Biochemist: The target is bacterial small ribosomal subunit protein bS6: MRRYETILIAHVDLPEDELTTLIDRYSAVVTGQKGILVKVERWGKRRLAYLINKQARGFYILIDYAGESAVVNELERNFKIDDKILKFMTVLQDNAVDAGALQKEIEEAAKKTEKKEDIKVTASTPPPPAAPDKSPEPMAAEIQQPVPEETETDVKGGN

The starting design is a 63-residue minibinder: PSLEDVAYRMVRELKRTRSADELFRLARKYSNMGYKNAARLSMIMLAEPGPPEEEFVRYFMRQ

Predicted structure:
């Protein structure tokens, strides 16, 4: 069987429940075609450098899976008809993988996700290079008061 | 041409793209040449802000 990686960009405005349902549905497509779902990573909402279907933002999802070409064909068929999917790309990662080895990899990843003891960086982080996991207090923006009165007349702020 | 040289070349080509379609074509080109990280890196470059050039190259070298 072959190992694939599919990166999708979904509409950013999907409620969390709909996003979870979407991911569960595509996971079921993989397993329903006798594929092996290795992992699903939610990369989160990101601003796009180019518009896609008039959207300036998207929700990135990575699906790592294995199977025969029928898995890829069925997944991509579903993406093409799903209006919640802005863009997708599938890449062949390995043309020959052993199902037993993949199953062990999945089991090891599951232990790591529970990670009671894995302190080394916790960094099975979202893959983007700029993905920060350092900010304990993400925004503290509540302390930052808006400009108090002076701007009410002009959004441009007087030049 | 070293793997690093290819990485820097790809970064420069990605920065010159003007649309998502151009970027995806470039990603597929490099993936077809055997560079397994190319699609992932191209999708990262589509997000704003993109990574610094050195981080891109480091990810590319993880082949």
């Amino acid at each position: 069987m072959r190992r694939y990686e599919t990166i999708l960009i979904a509409h950013v405005d999907l409620p969390e429940d709909e996003l979870t349902t979407l991911i569960d549905r595509y996971s079921a497509v993989v397993t329903g075609q006798k594929g092996i779902l290795v992992k699903v990573e939610r990369w989160g909402k990101r601003r796009l450098a180019y518009l896609i279907n008039k959207q300036a933002r998207g929700f990135y999802i990575l699906i790592d899976y294995a199977g025969e070409s029928a898995v890829v064909n069925e997944l991509e068929r579903n993406f093409k008809i799903d209006d919640k999917i802005l863009k997708f790309m599938t890449v062949l990662q390995d043309n020959a993988v052993d199902a037993g080895a993949l199953q062990k990899e999945i089991e090891e990843a599951a232990k790591k996700t529970e990670k009671k003891e894995d302190i080394k960086v916790t960094a099975s982080t979202p893959p983007p290079p700029a993905a920060p996991d350092k900010s304990p207090e993400p925004m503290a923006a509540e302390i930052q008061q808006p400009v108090p009165e002076e701007t009410e007349t002009d959004v441009k702020g007087g030049n | 041409p070293s793997l690093e040289d290819v990485a820097y070349r790809m970064v420069r080509e990605l920065k010159r793209t003007r649309s998502a379609d151009e970027l995806f074509r470039l990603a597929r080109k490099y993936s077809n040449m055997g560079y397994k990280n190319a699609a992932r890196l191209s999708m990262i470059m589509l997000a704003e802000p993109g990574p610094p050039e050195e981080e891109f190259v480091r990810y590319f070298m993880r082949q």

Where do they meet?

Structural biologist: The binder's second and third helices lie against target strands bearing Ile7, Trp43, Tyr60, Met89 and Val91, beside the target loop containing Tyr50. Its fourth helix reaches target Pro129. The structures are predicted, and every binding outcome is computed from their interfaces rather than measured.

Biochemist: Each step swaps binder residues in the parent, meaning the best design so far. Does Ser19Tyr/Ala39Phe enhance affinity over the start?

Structural biologist: No, predicted affinity is diminished. Binder Ser19 grazes target Tyr50 from a loop, while Ala39, in helix 3, rests on target Met89 and Val91. The variant cannot be placed reliably. Either new ring might crowd the interface.

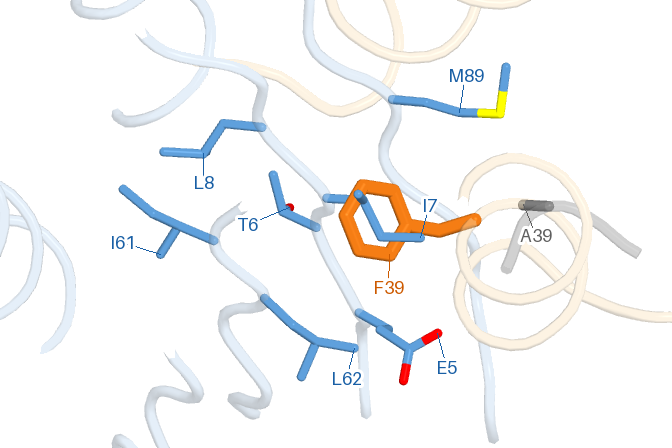
Ala39Phe overlaid on the parent's pose, with the old side chain in gray, the new in orange, and target residues including Glu5, Ile7 and Met89 in blue. These views use one predicted model apiece and draw its polar contacts as dashes; only those that persist from model to model count as bonds in the text.

Biochemist: Does Ala47Ser improve recognition of the target?

Structural biologist: No, modelled recognition is essentially unaffected. Both small side chains sit against target Arg46 from a binder loop, and the hydroxyl adds no evident contact here. The start remains the parent.

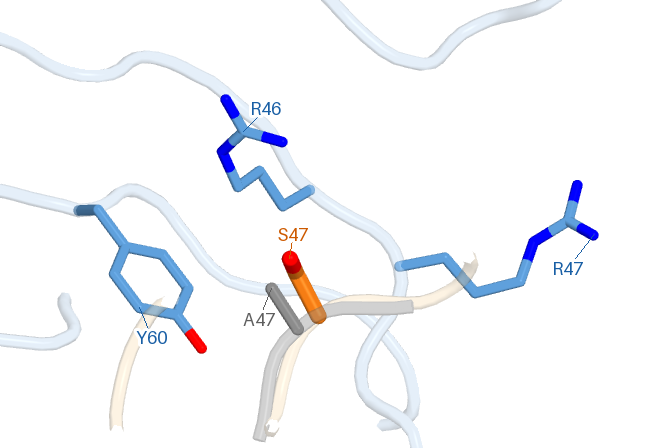
Ala47Ser beside target Arg46, Arg47 and Tyr60.

Biochemist: Would Leu23Phe/Lys36Arg bind any differently?

Structural biologist: No, essentially no differently in the prediction. At binder position 23, in helix 2, phenylalanine meets target Tyr50 as leucine does. The binder's loop residue Lys36 lies against target Gln93 and hydrogen-bonds to its backbone, whereas arginine only brushes it. The swaps could each be harmless or could offset one another.

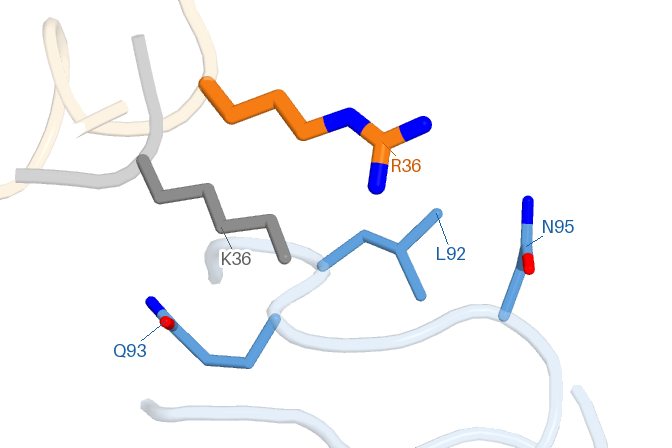
Lys36Arg near target Leu92, Gln93 and Asn95.

Biochemist: What does Arg40Thr/Met43Trp do to binding?

Structural biologist: Decline is the prediction. In helix 3, binder Arg40 forms a salt bridge with target Glu5 and leans on Trp43, while binder Met43 nestles among target Ile7, Ile9 and Tyr60. No dependable pose emerges for the variant. Lost charge or the bulk of tryptophan could be responsible.

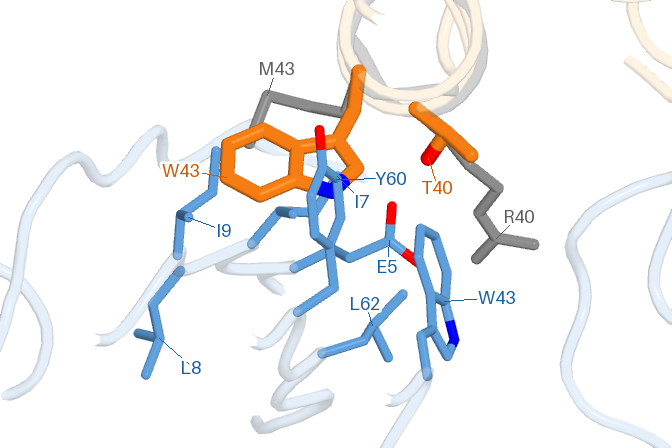
Arg40Thr/Met43Trp overlaid on the parent's pose, near target Glu5, Ile7, Trp43 and Tyr60.

Biochemist: What is your verdict on Arg18Lys?

Structural biologist: Neutral; computed binding is flat. Binder Arg18, in a loop, only skims target Tyr50, and lysine preserves its charge. The variant's placement is uncertain, though, so its contacts cannot explain the tie.

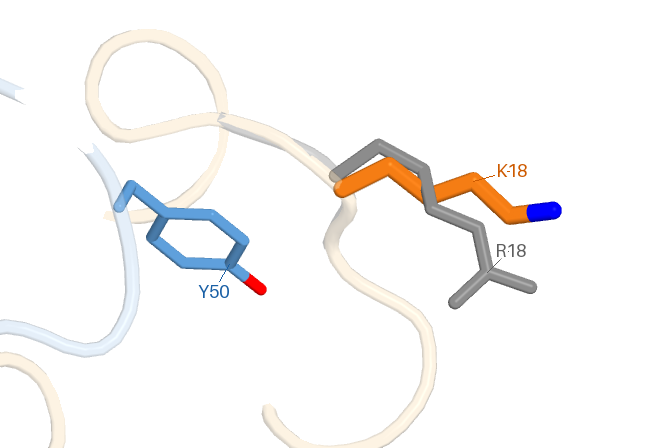
Arg18Lys overlaid on the parent's pose, beside target Tyr50.

Biochemist: Does Ala39Leu/Ala47Ser reduce affinity?

Structural biologist: No, predicted affinity rises greatly, and this becomes the parent. Binder Leu39 keeps alanine's contacts with target Met89 and Val91 and also reaches Ile7. Binder Ser47 hydrogen-bonds to target Tyr60, where alanine rests on target Arg46. Elsewhere, binder Arg28 gains contact with target Met89 and a hydrogen bond to the Thr90 backbone, and binder Ser31 meets target Val91. Since Ala47Ser alone is neutral, leucine probably supplies the gain by filling the hydrophobic patch more completely.

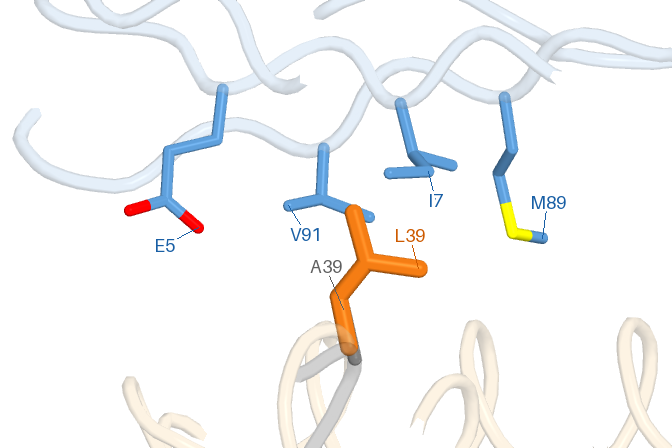
Ala39Leu among target Glu5, Ile7, Met89 and Val91, with the old binder overlaid on the new pose.

Biochemist: Does Thr17Ala show enhanced affinity over this new parent?

Structural biologist: No, expected affinity is comparable, and the parent stays. This binder loop position loses its side-chain hydrogen bond to target Tyr50 but keeps the backbone one. A few contacts change elsewhere, yet the hydroxyl appears dispensable.

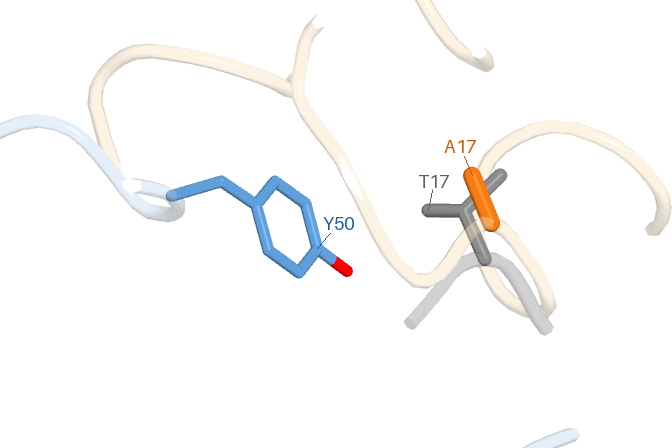
Thr17Ala beside target Tyr50.

Biochemist: Does Leu39Ser confer better recognition?

Structural biologist: No, predicted recognition worsens sharply. Serine hydrogen-bonds to target Glu5 and still touches Val91, but gives up Ile7 and Met89. Other contacts go too, including binder Arg40's salt bridge with target Glu41. A polar bond apparently cannot replace leucine's buried hydrophobic surface.

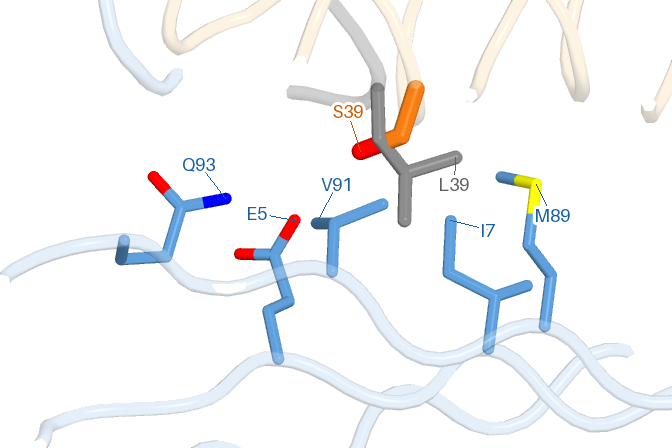
Leu39Ser among target Glu5, Ile7, Met89 and Val91.

Biochemist: Would Asp21Arg/Tyr59Leu bind differently from the parent?

Structural biologist: Yes, far more weakly, by prediction. Binder Asp21, in helix 2, pairs with target Lys87, and binder Tyr59, in helix 4, lies on target Thr125 and Pro126. The variant has no trustworthy pose. Arginine might repel the lysine, and leucine lacks a ring to lay against proline, but the effects cannot be separated.

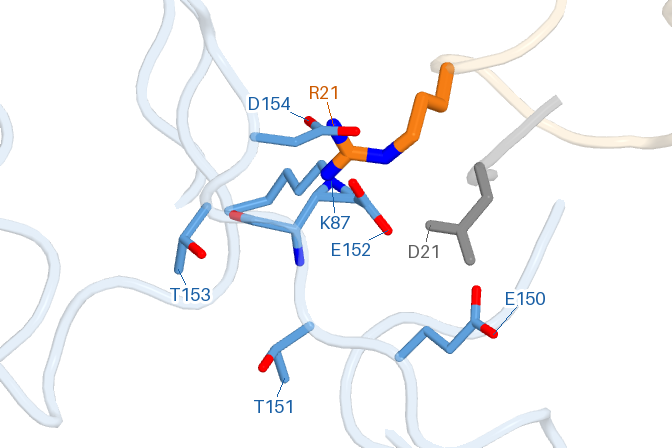
Asp21Arg overlaid on the parent's pose, near target Lys87, Glu150 and Glu152.

Biochemist: Sum up the binding consequence of Ala27Gly.

Structural biologist: A steep predicted decline. Binder Ala27 makes only slight contact with target Met89, which hardly explains it, and the variant finds no clear docking position. Glycine's flexibility may destabilize helix 2.

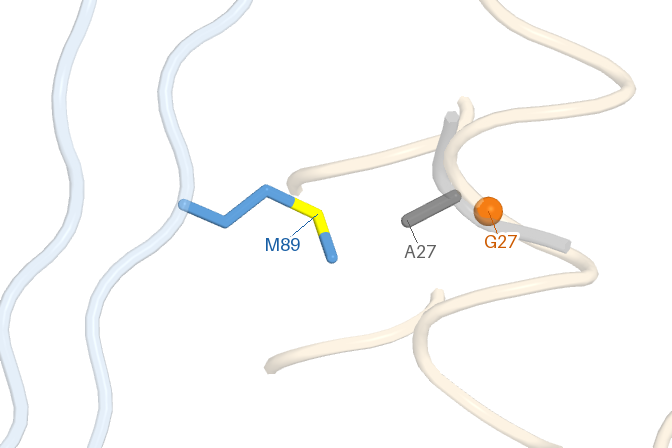
Ala27Gly beside target Met89.

Biochemist: How would you judge Arg18Leu/Leu46Glu?

Structural biologist: Unfavourable; modelled binding goes far down. Binder Arg18 is peripheral, but Leu46, in helix 3, presses against target Leu48 and shares a backbone hydrogen bond with Ala49. Putting a charge in that hydrophobic spot could be costly, although two swaps and an unresolved pose leave the cause open.

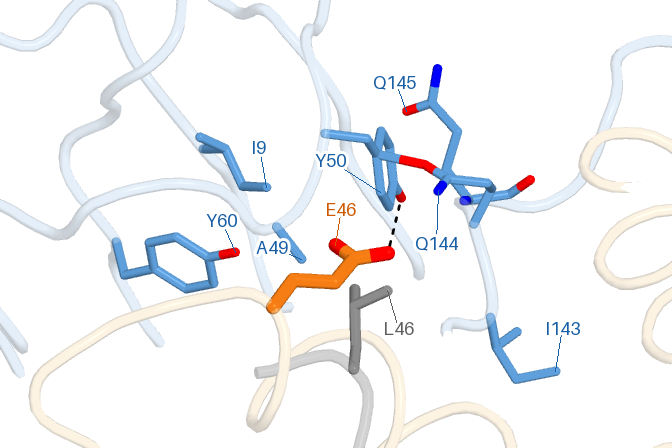
Leu46Glu near target Ile9, Ala49, Tyr50 and Tyr60.

Biochemist: Does Asp21Ala/Leu46Val lower affinity?

Structural biologist: Yes, computed affinity falls a long way, with no convincing pose. Alanine cannot make the salt bridge to target Lys87. Valine, shorter and less suited to helices than leucine, might disturb the contacts with target Leu48 and Ala49. Either could contribute.

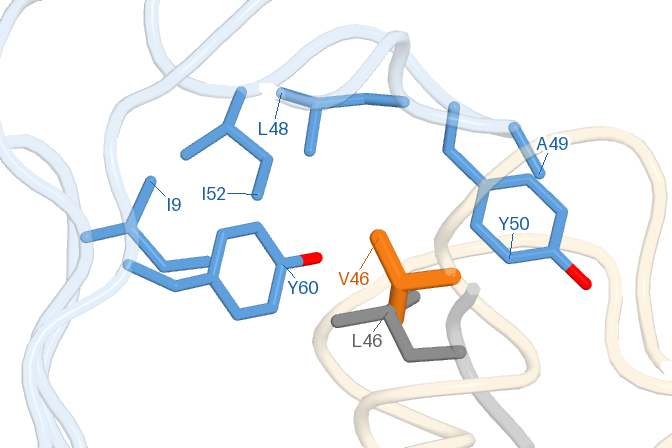
Leu46Val near target Leu48, Ala49, Tyr50 and Ile52.

Biochemist: Is affinity enhanced with Asp21Ala/Ala27Gly?

Structural biologist: No, it is predicted to be greatly diminished. The binder loses both the charge facing target Lys87 and the methyl near Met89, and its placement becomes unreliable. Ala27Gly alone already does great harm, so this says little about Asp21.

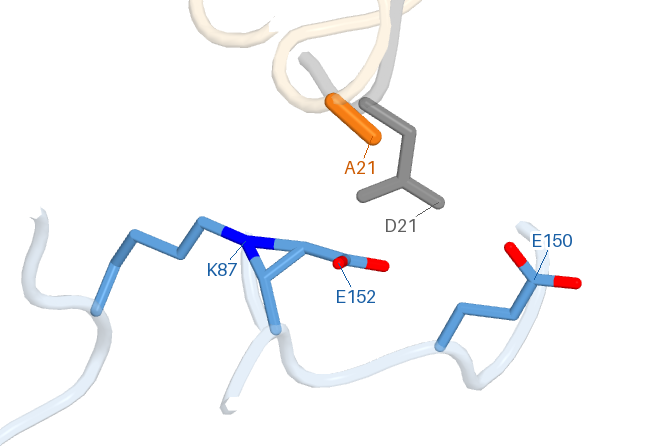
Asp21Ala overlaid on the parent's pose, near target Lys87, Glu150 and Glu152.

Biochemist: Does Gly50Glu/Arg62Gln improve recognition?

Structural biologist: No, modelled recognition is much worse. Binder loop position 50 has no consistent target contact with either residue, and binder position 62, in helix 4, loses only a faint touch on target Pro126. Yet the pose shifts: binder Leu14 and Arg18 settle against target Tyr50, while binder Thr17 and Ser47 lose their hydrogen bonds. The effect seems indirect, perhaps through altered loop shape.

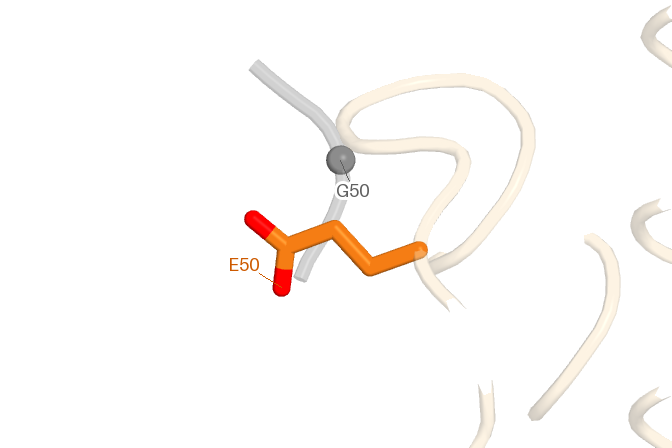
Gly50Glu with the old binder overlaid on the new pose and no target residue close enough to draw.

Biochemist: Would Thr17Phe change how the binder holds the target?

Structural biologist: Yes, it is expected to hold far more weakly. Threonine hydrogen-bonds to target Tyr50, whereas the variant cannot be positioned with confidence. Because alanine is tolerated here, excess bulk is a likelier cause than the missing hydroxyl.

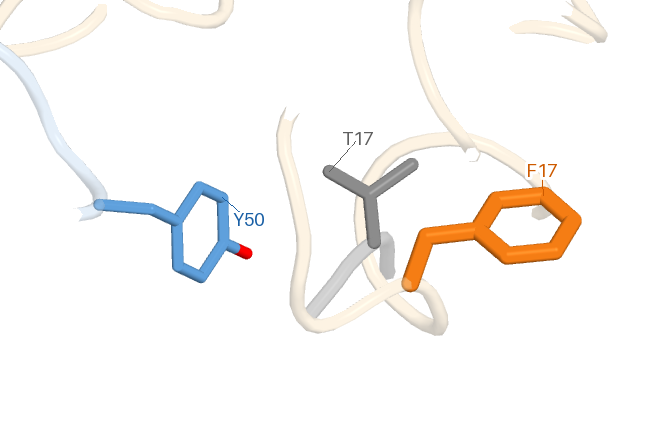
Thr17Phe beside target Tyr50.

Biochemist: Give me a verdict on Leu39Phe/Arg40Tyr.

Structural biologist: Decline, and a large one in the prediction. Binder Leu39 covers target Ile7, Met89 and Val91, while binder Arg40 bridges target Glu5 and Glu41 and lies along Trp43 and Leu62. The variant lacks a credible pose. Adjacent rings may not fit, and tyrosine cannot form those salt bridges.

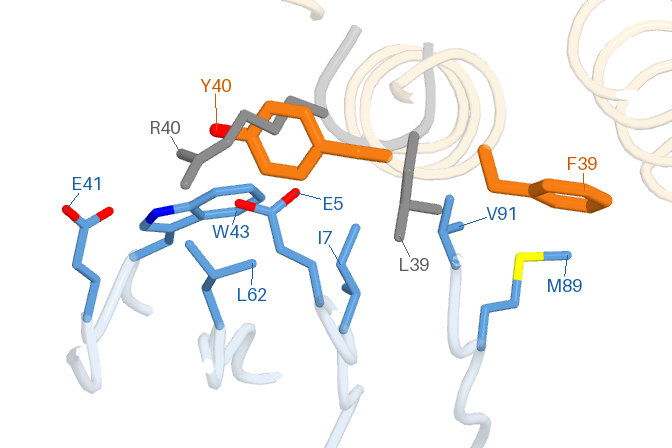
Leu39Phe/Arg40Tyr among target Glu5, Ile7, Glu41, Trp43 and Met89.

Biochemist: What verdict does Ser19Asp/Leu39Gly get?

Structural biologist: Unfavourable; predicted binding drops heavily. Aspartate grazes target Tyr50 just as serine does, but glycine scarcely reaches target Ile7, Met89 and Val91. The binder moves, and its Arg28 lets go of target Met89 and Thr90. Given Leu39Ser, losing leucine is the likelier cause, though this step does not isolate it.

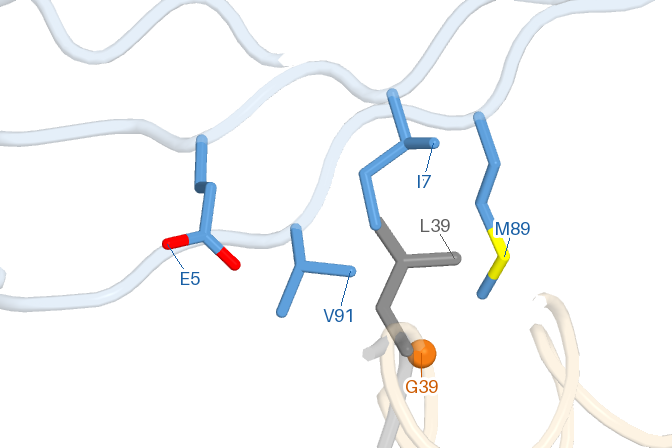
Leu39Gly facing target Glu5, Ile7, Met89 and Val91.

Biochemist: Does Phe24Gly reduce affinity?

Structural biologist: Yes, computed affinity decreases greatly. Binder Phe24 lies against target Lys87 and Met89, and without it there is no well-defined pose. Glycine probably both leaves a hydrophobic gap and loosens helix 2.

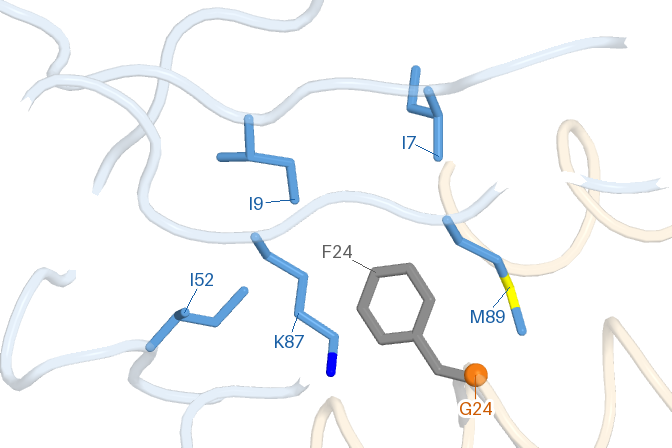
Phe24Gly overlaid on the parent's pose, near target Ile7, Ile9, Lys87 and Met89.

Biochemist: Does Leu23Ile show enhanced affinity over the parent?

Structural biologist: Yes, predicted affinity is enhanced, and the swap is kept. Both isomers rest on target Tyr50. Binder Thr17 now also packs against that residue, while binder Met43 loses target Ile9 and binder Ser47 loses its bond to target Tyr60. Isoleucine's branching may improve the fit around Tyr50, but these mixed changes do not clearly explain the gain.

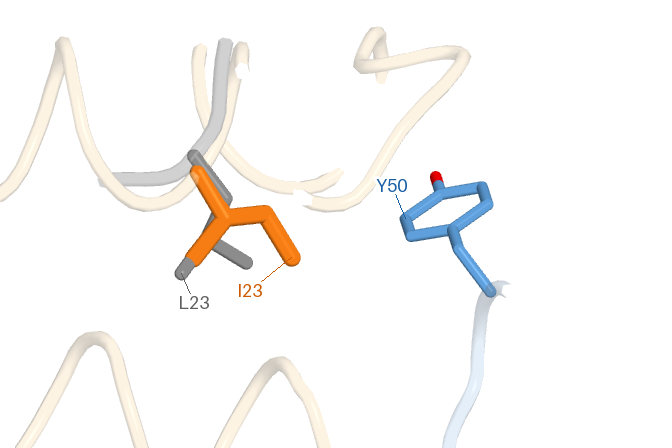
Leu23Ile beside target Tyr50.

Biochemist: Which design ranks best overall?

Structural biologist: Leu23Ile/Ala39Leu/Ala47Ser, which has a confidently modelled interface and is predicted to bind far better than the start: PSLEDVAYRMVRELKRTRSADEIFRLARKYSNMGYKNALRLSMIMLSEPGPPEEEFVRYFMRQ

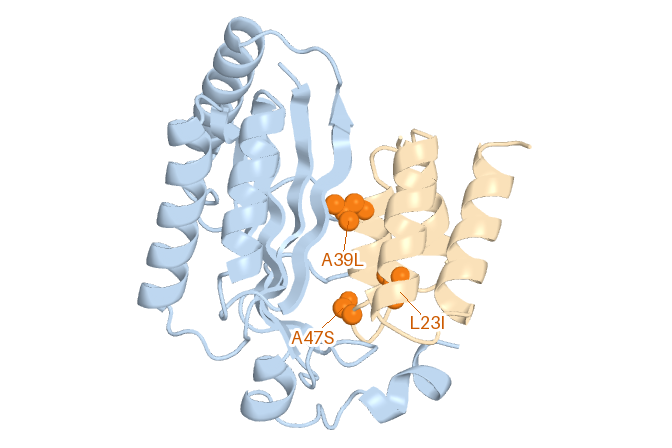
The final complex, with the target in pale blue, the binder in pale orange, and the Leu23Ile/Ala39Leu/Ala47Ser side chains as orange spheres.

Biochemist: So what does this target want from a binder?

Structural biologist: The predictions favour well-fitted hydrophobic side chains over its strands. The clearest cases are binder Leu39, on target Ile7, Met89 and Val91, and binder Phe24, on target Lys87 and Met89. Smaller residues at binder position 39 fare much worse, and phenylalanine there appears only in losing pairs. Beside target Tyr50, the predictions prefer isoleucine to leucine at binder position 23, and a small residue, threonine or alanine, at 17.

Around that core, they favour keeping complementary charges: binder Arg40 against target Glu5 and Glu41, and binder Asp21 against target Lys87. Binder Met43 and Leu46 extend the hydrophobic surface toward target Tyr60 and Leu48. Support for these four comes from paired swaps, so their individual importance is less certain. Binder position 47 seems to accept alanine or serine.

The predictions argue against glycine at binder positions 24 and 27, a bulky ring at 17, and trading hydrophobic packing at 39 for a hydrogen bond. They also suggest care away from the contact surface, where Gly50Glu/Arg62Gln is enough to shift the modelled pose.